# Reshaping a nanobody against a bacterial DUF309 protein

The starting design is a nanobody that lays its CDR loops and part of its framework against a loop and neighbouring helices of a bacterial DUF309-containing protein.

Target: MNEQKHAEFLEEFIECLNSKRYYDAHEALEHIWFPRRFEDSDEIRLLKGFINASVSFELEMKGREESSKKVWKNYIKYRQLLYKVDSPHLNMYHSIARYIDSVKI

Starting nanobody: QVQLQESGGGLVQAGGSLRLSCAASERGIFTNDAGWYRQAPGKEREFVATIDGDGTTYYADSVKGRFTISRDNAKNTVYLQMNSLKPEDTAVYYCAATHDEGGIERGYWGQGTQVTVSS

Folding the sequences together gives this model.
Amino acid sequence: MNEQKHAEFLEEFIECLNSKRYYDAHEALEHIWFPRRFEDSDEIRLLKGFINASVSFELEMKGREESSKKVWKNYIKYRQLLYKVDSPHLNMYHSIARYIDSVKI
Amino acid sequence: QVQLQESGGGLVQAGGSLRLSCAASERGIFTNDAGWYRQAPGKEREFVATIDGDGTTYYADSVKGRFTISRDNAKNTVYLQMNSLKPEDTAVYYCAATHDEGGIERGYWGQGTQVTVSS
């Protein structure tokens, strides 16, 4: 996947989050994550964290609080990688994390 | 160290079948996501098939209906059954897995096994 397509899916994710379309949000990022999920890469782990955050929000909306809490822990686990990832998309990752954190407060 | 080892590759005529196996050196390695990728000379590595932790399978369009991924956690092994093989399936096939280690999900790859399909 080239960097332009990567950025397009990140923008789609952000748009879906802003619209509270959390199922669609996770689908957008899975286009990046799914083919690359076996890489031993902090960027891919961070993307998994963002996917899990959007899934957590969807589960909450459906009243599945126990499952929501479980996947939220995966977001918490991986969001620390913001400070380790070297990526041309880093600014977008920080914006995404700031948004996700604001929803839970 | 986790090591993944593919086996079962070889030379086969078009229309034939092969079964690839991938054994892990440590228990529990295949309890999360596992998969098969392939790389032909001069091409990028491409997705073939995956099986996730709950057993859900996914396939590339080029192999749907011909290839089947499966897992046997008791044997710590993942399989790829390849039927109706075509010359276009010629590649080095790589096994891959993810595993949670110390709270971090790590990715692992095998060394690859050659599959050659002759016309």

The target loop presents Phe38 to the binder's Asp33, Tyr37, Thr50, Ala96, Thr98 and Trp109. Beside it, target Arg37 forms a salt bridge with binder Asp33, while CDR3 reaches across to target Arg45, Lys48, Lys77 and Tyr78.

All structures and effects of substitutions here are computed, not measured. Numbering is sequential along each chain, with no antibody scheme, and substituted residues are always the binder's.

## Asp52Leu + Glu105Leu

Asp52 in CDR2 has no regular partner. Glu105 in CDR3 pairs with target Lys48 and makes backbone hydrogen bonds to target Arg45 and Tyr78. Carrying both leucines, the binder is predicted to attach far less firmly. No reliable pose emerges, and neither substitution can be blamed alone.

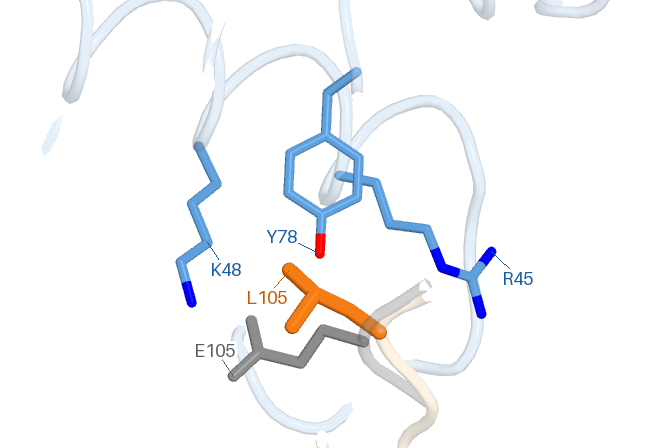
Glu105Leu on the earlier pose near target Arg45, Lys48 and Tyr78, with the old side chain gray, the new orange and the target blue. In every panel, a dashed line is a polar contact in that particular model; a bond that most other predictions lack is treated as absent in the text.

## Gly35Leu + Ala96Tyr

Gly35 in CDR1 grazes target Phe38, and Ala96 in CDR3 rests against it. Should this pair be adopted, the target is expected to be held far more weakly. The pose becomes uncertain, probably because the larger side chains take the ring's space.

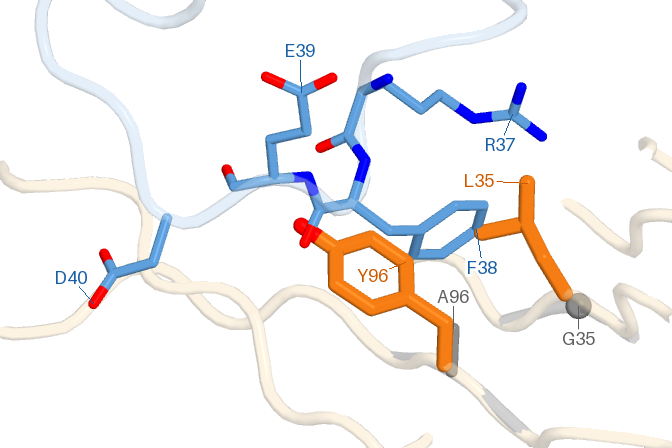
Gly35Leu + Ala96Tyr on the earlier pose around target Arg37 and Phe38.

## Tyr58Asp + Arg106Tyr

Tyr58 in CDR2 lies against target Phe34, while Arg106 in CDR3 pairs with target Asp40 but sits near the like-charged Arg45. Edited this way, the binder is predicted to bind less strongly. Lost packing or a lost salt bridge could be responsible, but there is no dependable pose to check.

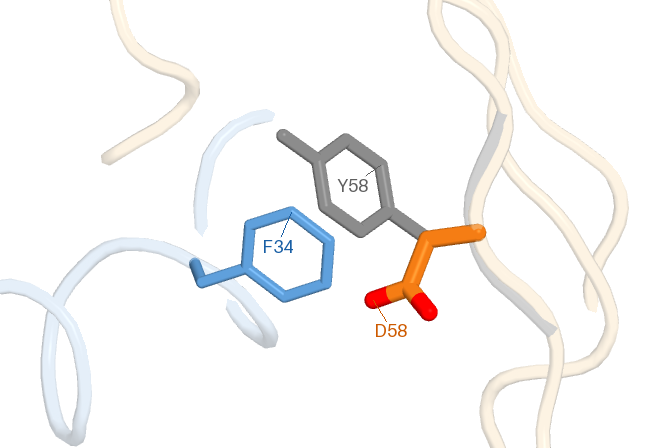
Tyr58Asp on the earlier pose beside target Phe34.

## Tyr58Asn + Thr98Leu

Tyr58 meets target Phe34, and Thr98 in CDR3 meets target Phe38. With these substitutions, the modelled binder attaches far more firmly and becomes the best design so far.

Asn58 has no lasting contact, while Leu98 spans target Trp33, Arg37 and Phe38. The interface also shifts: binder Gly102 and Ile104 engage the target's Lys77–Tyr78 stretch, and binder Tyr37 and Thr50 lose hydrogen bonds. Broader hydrophobic packing by leucine is plausible, although the gain belongs to the pair.

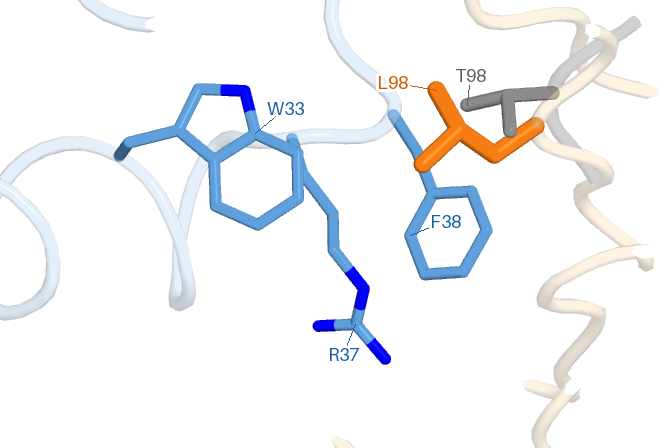
Thr98Leu with target Trp33, Arg37 and Phe38.

## Glu105Leu

Glu105 still forms its salt bridge with target Lys48. Should leucine be adopted, the target is predicted to be held more tightly, and the substitution is kept. Leu105 retains the backbone hydrogen bond to target Tyr78 and leans on target Trp33. Covering that indole seems worth more than the charge pair.

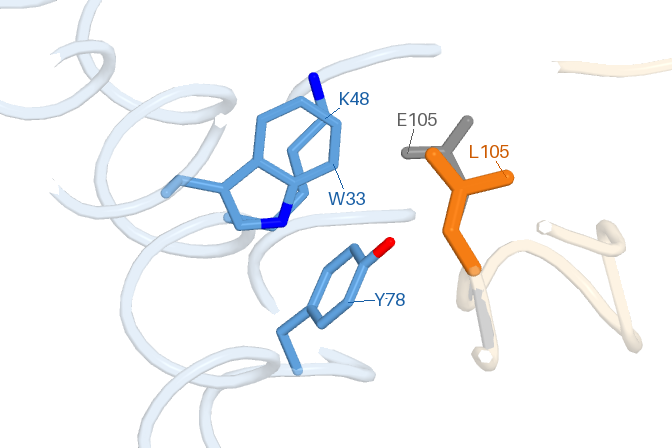
Glu105Leu with target Trp33, Lys48 and Tyr78.

## Gly35Phe + Leu105Trp

Gly35 borders target Phe38, and Leu105 covers target Trp33. If both become aromatic, the binder is expected to bind far less strongly. It finds no clear placement, and either ring could be crowding the interface.

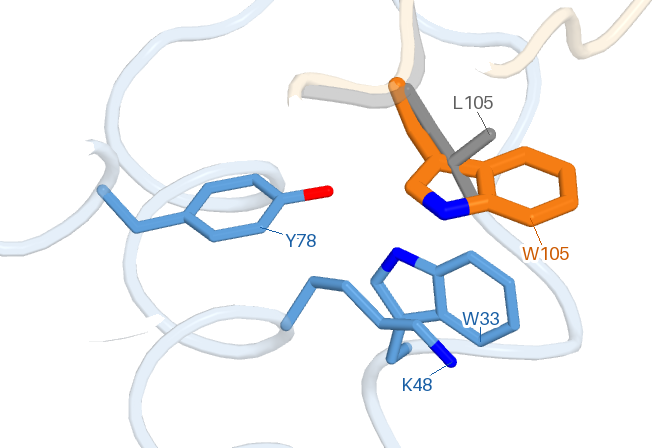
Leu105Trp on the earlier pose near target Trp33, Lys48 and Tyr78.

## Gly103Ala

Gly103 in CDR3 only brushes target Asn74, Lys77 and Tyr78. Carrying alanine, the binder is predicted to attach far less firmly. One methyl group leaves the pose unresolved, suggesting very little room or a backbone conformation that favors glycine.

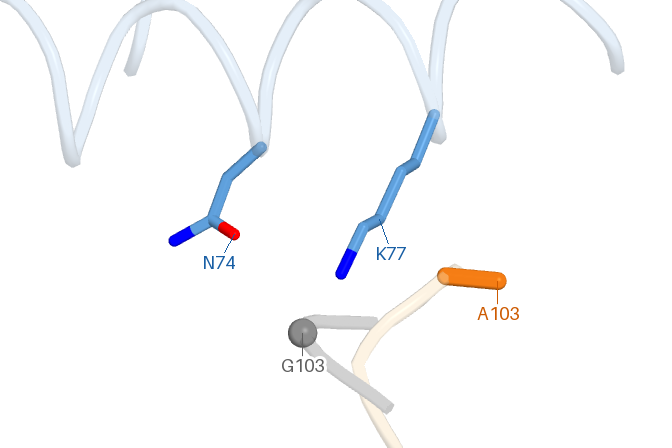
Gly103Ala on the earlier pose near target Asn74 and Lys77.

## Ala96Trp

Ala96 sits against target Phe38. Should tryptophan replace it, the computed hold on the target is far weaker. No trustworthy pose remains, most likely because the indole fills the hollow that receives the target's ring.

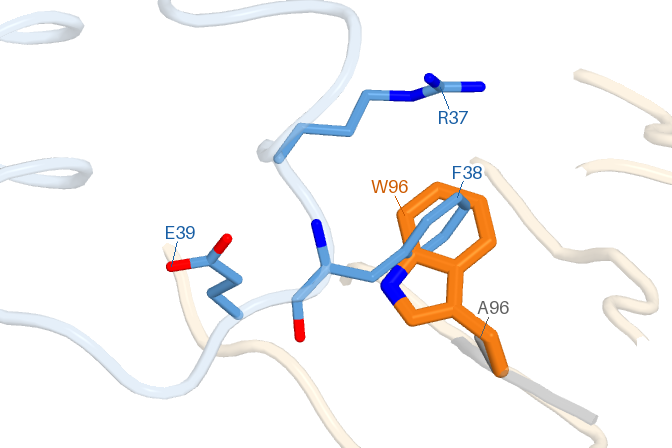
Ala96Trp on the earlier pose near target Arg37, Phe38 and Glu39.

## Ile104Lys + Leu105Gln

Ile104 lies along target Lys77 and Tyr78, and Leu105 against target Trp33. If both turn polar, the binder is predicted to bind far less strongly. The placement is doubtful, but losing nonpolar surface and putting a positive charge near target Lys77 could both hurt.

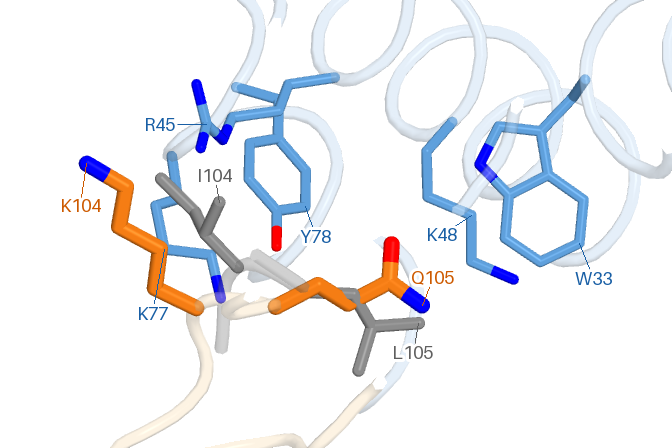
Ile104Lys + Leu105Gln with target Trp33, Lys77 and Tyr78.

## Leu98Asp + Gly103Trp

Leu98 contacts target Trp33, Arg37 and Phe38, while Gly103 skims the helix bearing target Lys77. Carrying this pair, the binder is expected to attach far less firmly. There is no convincing pose; a charge among aromatic rings and bulk at the glycine are both plausible causes.

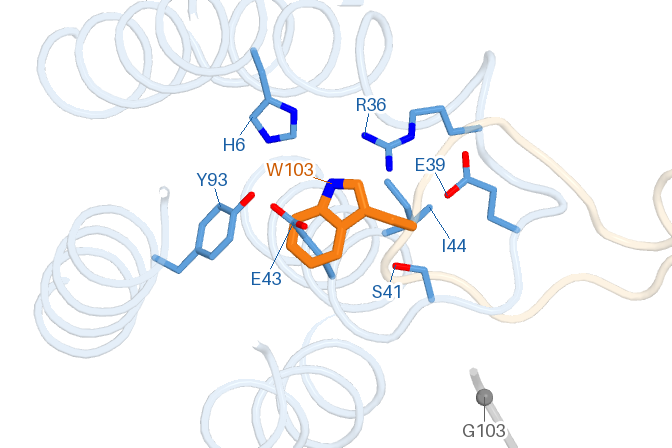
Gly103Trp on the earlier pose, with target residues including Arg36, Glu39 and Ile44.

## Arg106Pro

Arg106 now lies against target Arg45 despite their like charges. Should proline be adopted, the target is predicted to be held far more weakly. The pose is undefined. Proline removes the repulsion, but may distort CDR3 by restricting its backbone and removing an amide hydrogen.

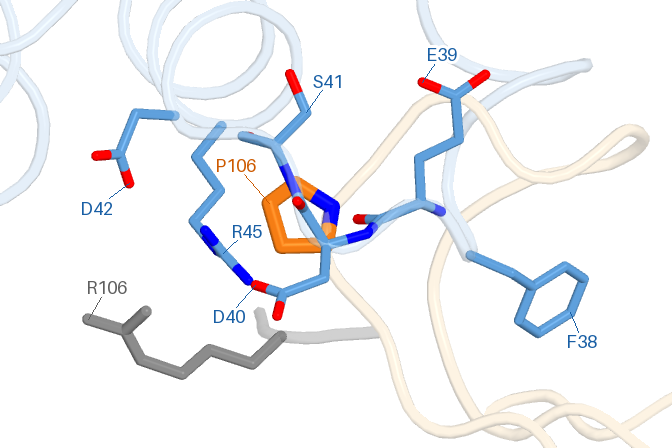
Arg106Pro on the earlier pose near target Asp40 and Arg45.

## Asp52Leu

Asp52 still lacks a consistent partner. If it becomes leucine, the modelled binder binds more strongly, giving a new best design so far. Leu52 reaches target Phe34, probably extending the hydrophobic patch, and binder Thr50 regains its hydrogen bond to target Arg37.

Both leucines of the first variant have now helped individually. The intervening Tyr58Asn + Thr98Leu may have provided a setting that suits them.

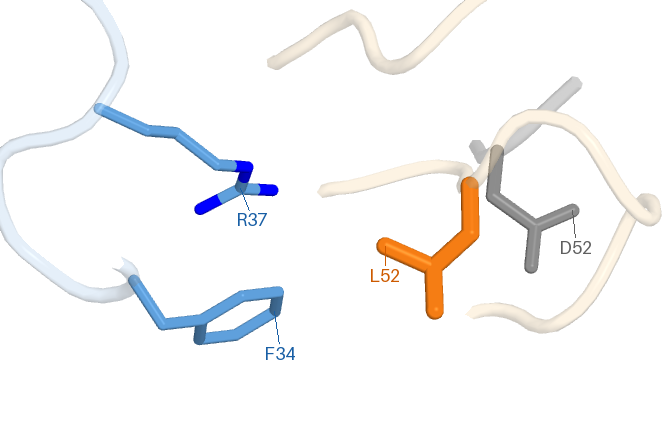
Asp52Leu with target Phe34 and Arg37.

## Ala97Leu

Ala97 in CDR3 hardly reaches target Phe38. Carrying leucine, the binder is predicted to attach about as firmly, and alanine stays. The contact remains marginal, so this side chain probably points away from the target.

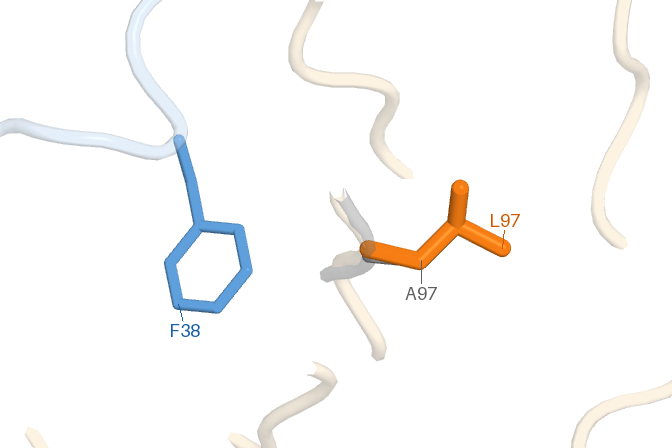
Ala97Leu with target Phe38.

## Ala96Met + Gly107Met

Ala96 supports target Phe38, and Gly107 in CDR3 lightly touches target Arg37, Phe38 and Arg45. Should both methionines be adopted, the expected hold is far weaker. The pose is unreliable, consistent with crowding at position 96, though Met107 may contribute.

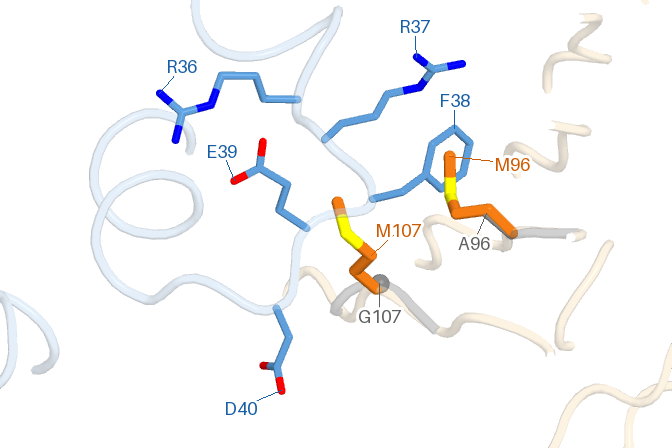
Ala96Met + Gly107Met on the earlier pose around target Arg37 and Phe38.

## Gly102Tyr + Ile104Pro

Gly102 makes a backbone hydrogen bond to target Lys77, and Ile104 rests on that lysine and target Tyr78. With this pair, the binder is predicted to bind far less strongly. Tyr102 finds no stable partner, and Pro104 meets target Arg45, which binder Arg106 no longer lies against. The loop appears to lose its footing on the target's Lys77 helix.

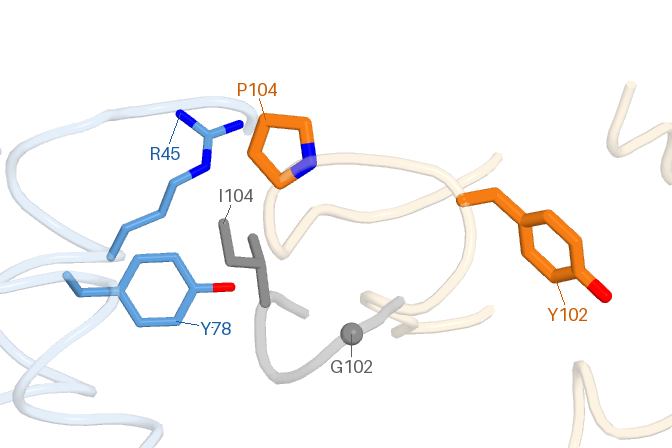
Gly102Tyr + Ile104Pro near target Arg45 and Tyr78, with the old binder laid onto the new pose.

## Asp100Glu

Asp100 in CDR3 makes no persistent target contact. Carrying glutamate, the binder is expected to attach less firmly. The longer side chain just reaches target Asn74, which does not explain the loss.

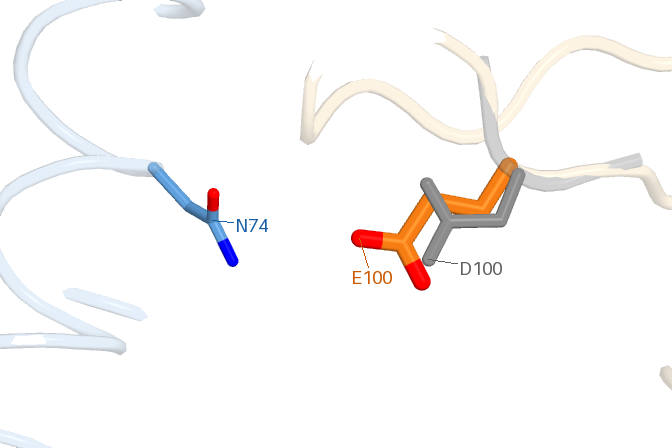
Asp100Glu with target Asn74.

## Gly35Tyr

Gly35 lies at the edge of target Phe38. Should tyrosine be adopted, the target is predicted to be held far more weakly. Again no clear pose appears. With this position changed alone, the case for leaving space here is stronger.

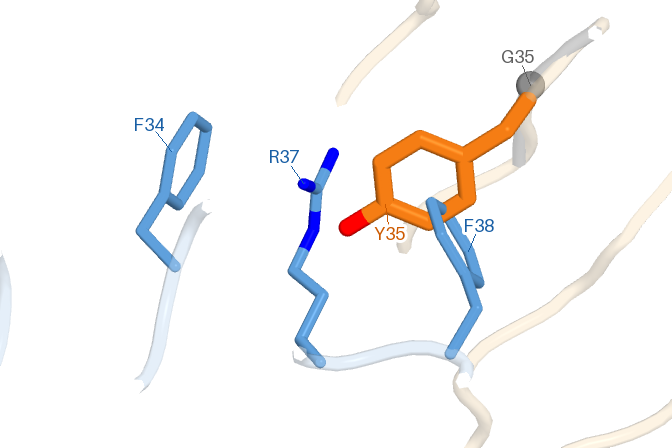
Gly35Tyr on the earlier pose near target Phe34, Arg37 and Phe38.

## Asn58Tyr + Arg106Tyr

Asn58 has no settled contact, and Arg106 remains against target Arg45. If both become tyrosine, the binder is computed to bind more strongly, and both are carried forward.

The restored Tyr58 finds no regular partner, while Tyr106 lies against target Arg45. Keeping that contact without charge repulsion is a likely benefit, though its effect is not isolated. Tyr106 also appeared in an earlier losing variant, but alongside Asp58 and when Arg106 still had a salt bridge to lose.

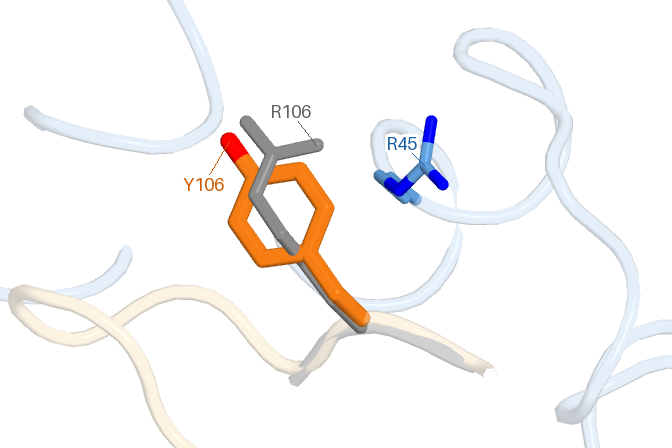
Arg106Tyr with target Arg45.

## Gly103Ser

Gly103 makes only glancing contact with target Asn74, Lys77 and Tyr78. Carrying serine, the binder is predicted to attach far less firmly. As with alanine, the pose is uncertain, suggesting that even a small side chain is too much.

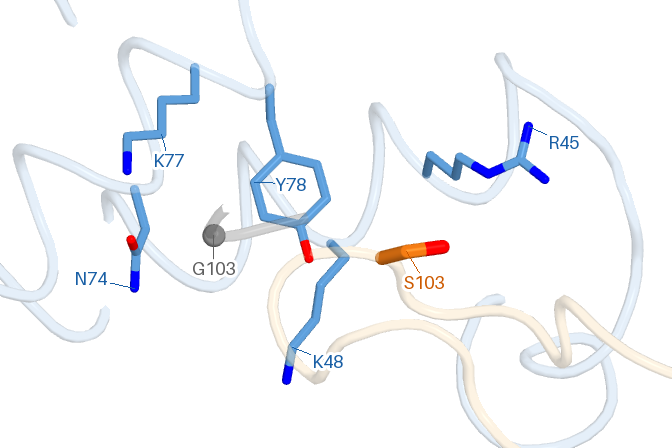
Gly103Ser on the earlier pose near target Asn74, Lys77 and Tyr78.

## What the target wants from a binder

The best design overall carries Asp52Leu + Thr98Leu + Glu105Leu + Arg106Tyr, with position 58 back at tyrosine. Its interface is confidently modelled, and its predicted binding is far stronger than at the start.

Final nanobody: QVQLQESGGGLVQAGGSLRLSCAASERGIFTNDAGWYRQAPGKEREFVATILGDGTTYYADSVKGRFTISRDNAKNTVYLQMNSLKPEDTAVYYCAALHDEGGILYGYWGQGTQVTVSS

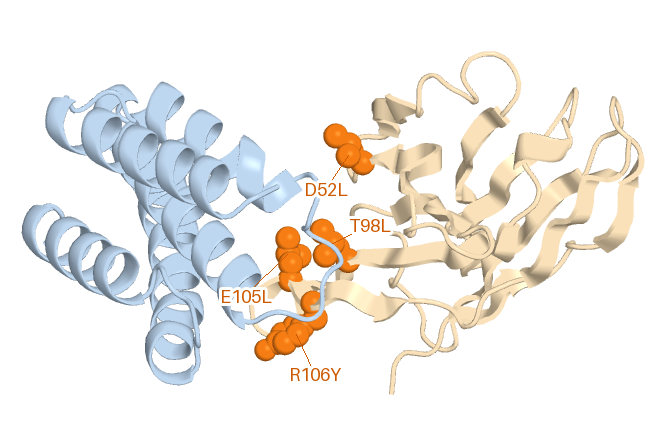
The final complex, with the target pale blue, the binder pale orange and side chains that differ from the start as orange spheres.

The predictions favor a pocket for target Phe38, lined by binder Asp33, Tyr37, Ala96, Leu98 and Trp109, with binder Asp33 and Thr50 giving polar partners to target Arg37. Around it they favor leucines: at 52 against target Phe34, and at 98 and 105 against target Trp33. Further along CDR3, the preferred design sets nonpolar Ile104 on target Lys77 and Tyr78, anchors those residues through backbone hydrogen bonds at binder positions 102 and 105, and offers neutral Tyr106 to target Arg45.

They disfavor bulk at binder positions 35 and 96, replacing Gly103, proline at 106 and glutamate at 100. Charged or polar replacements for Leu98, Ile104 and Leu105 also look unfavorable, as does proline at 104, though most of that evidence comes from paired substitutions.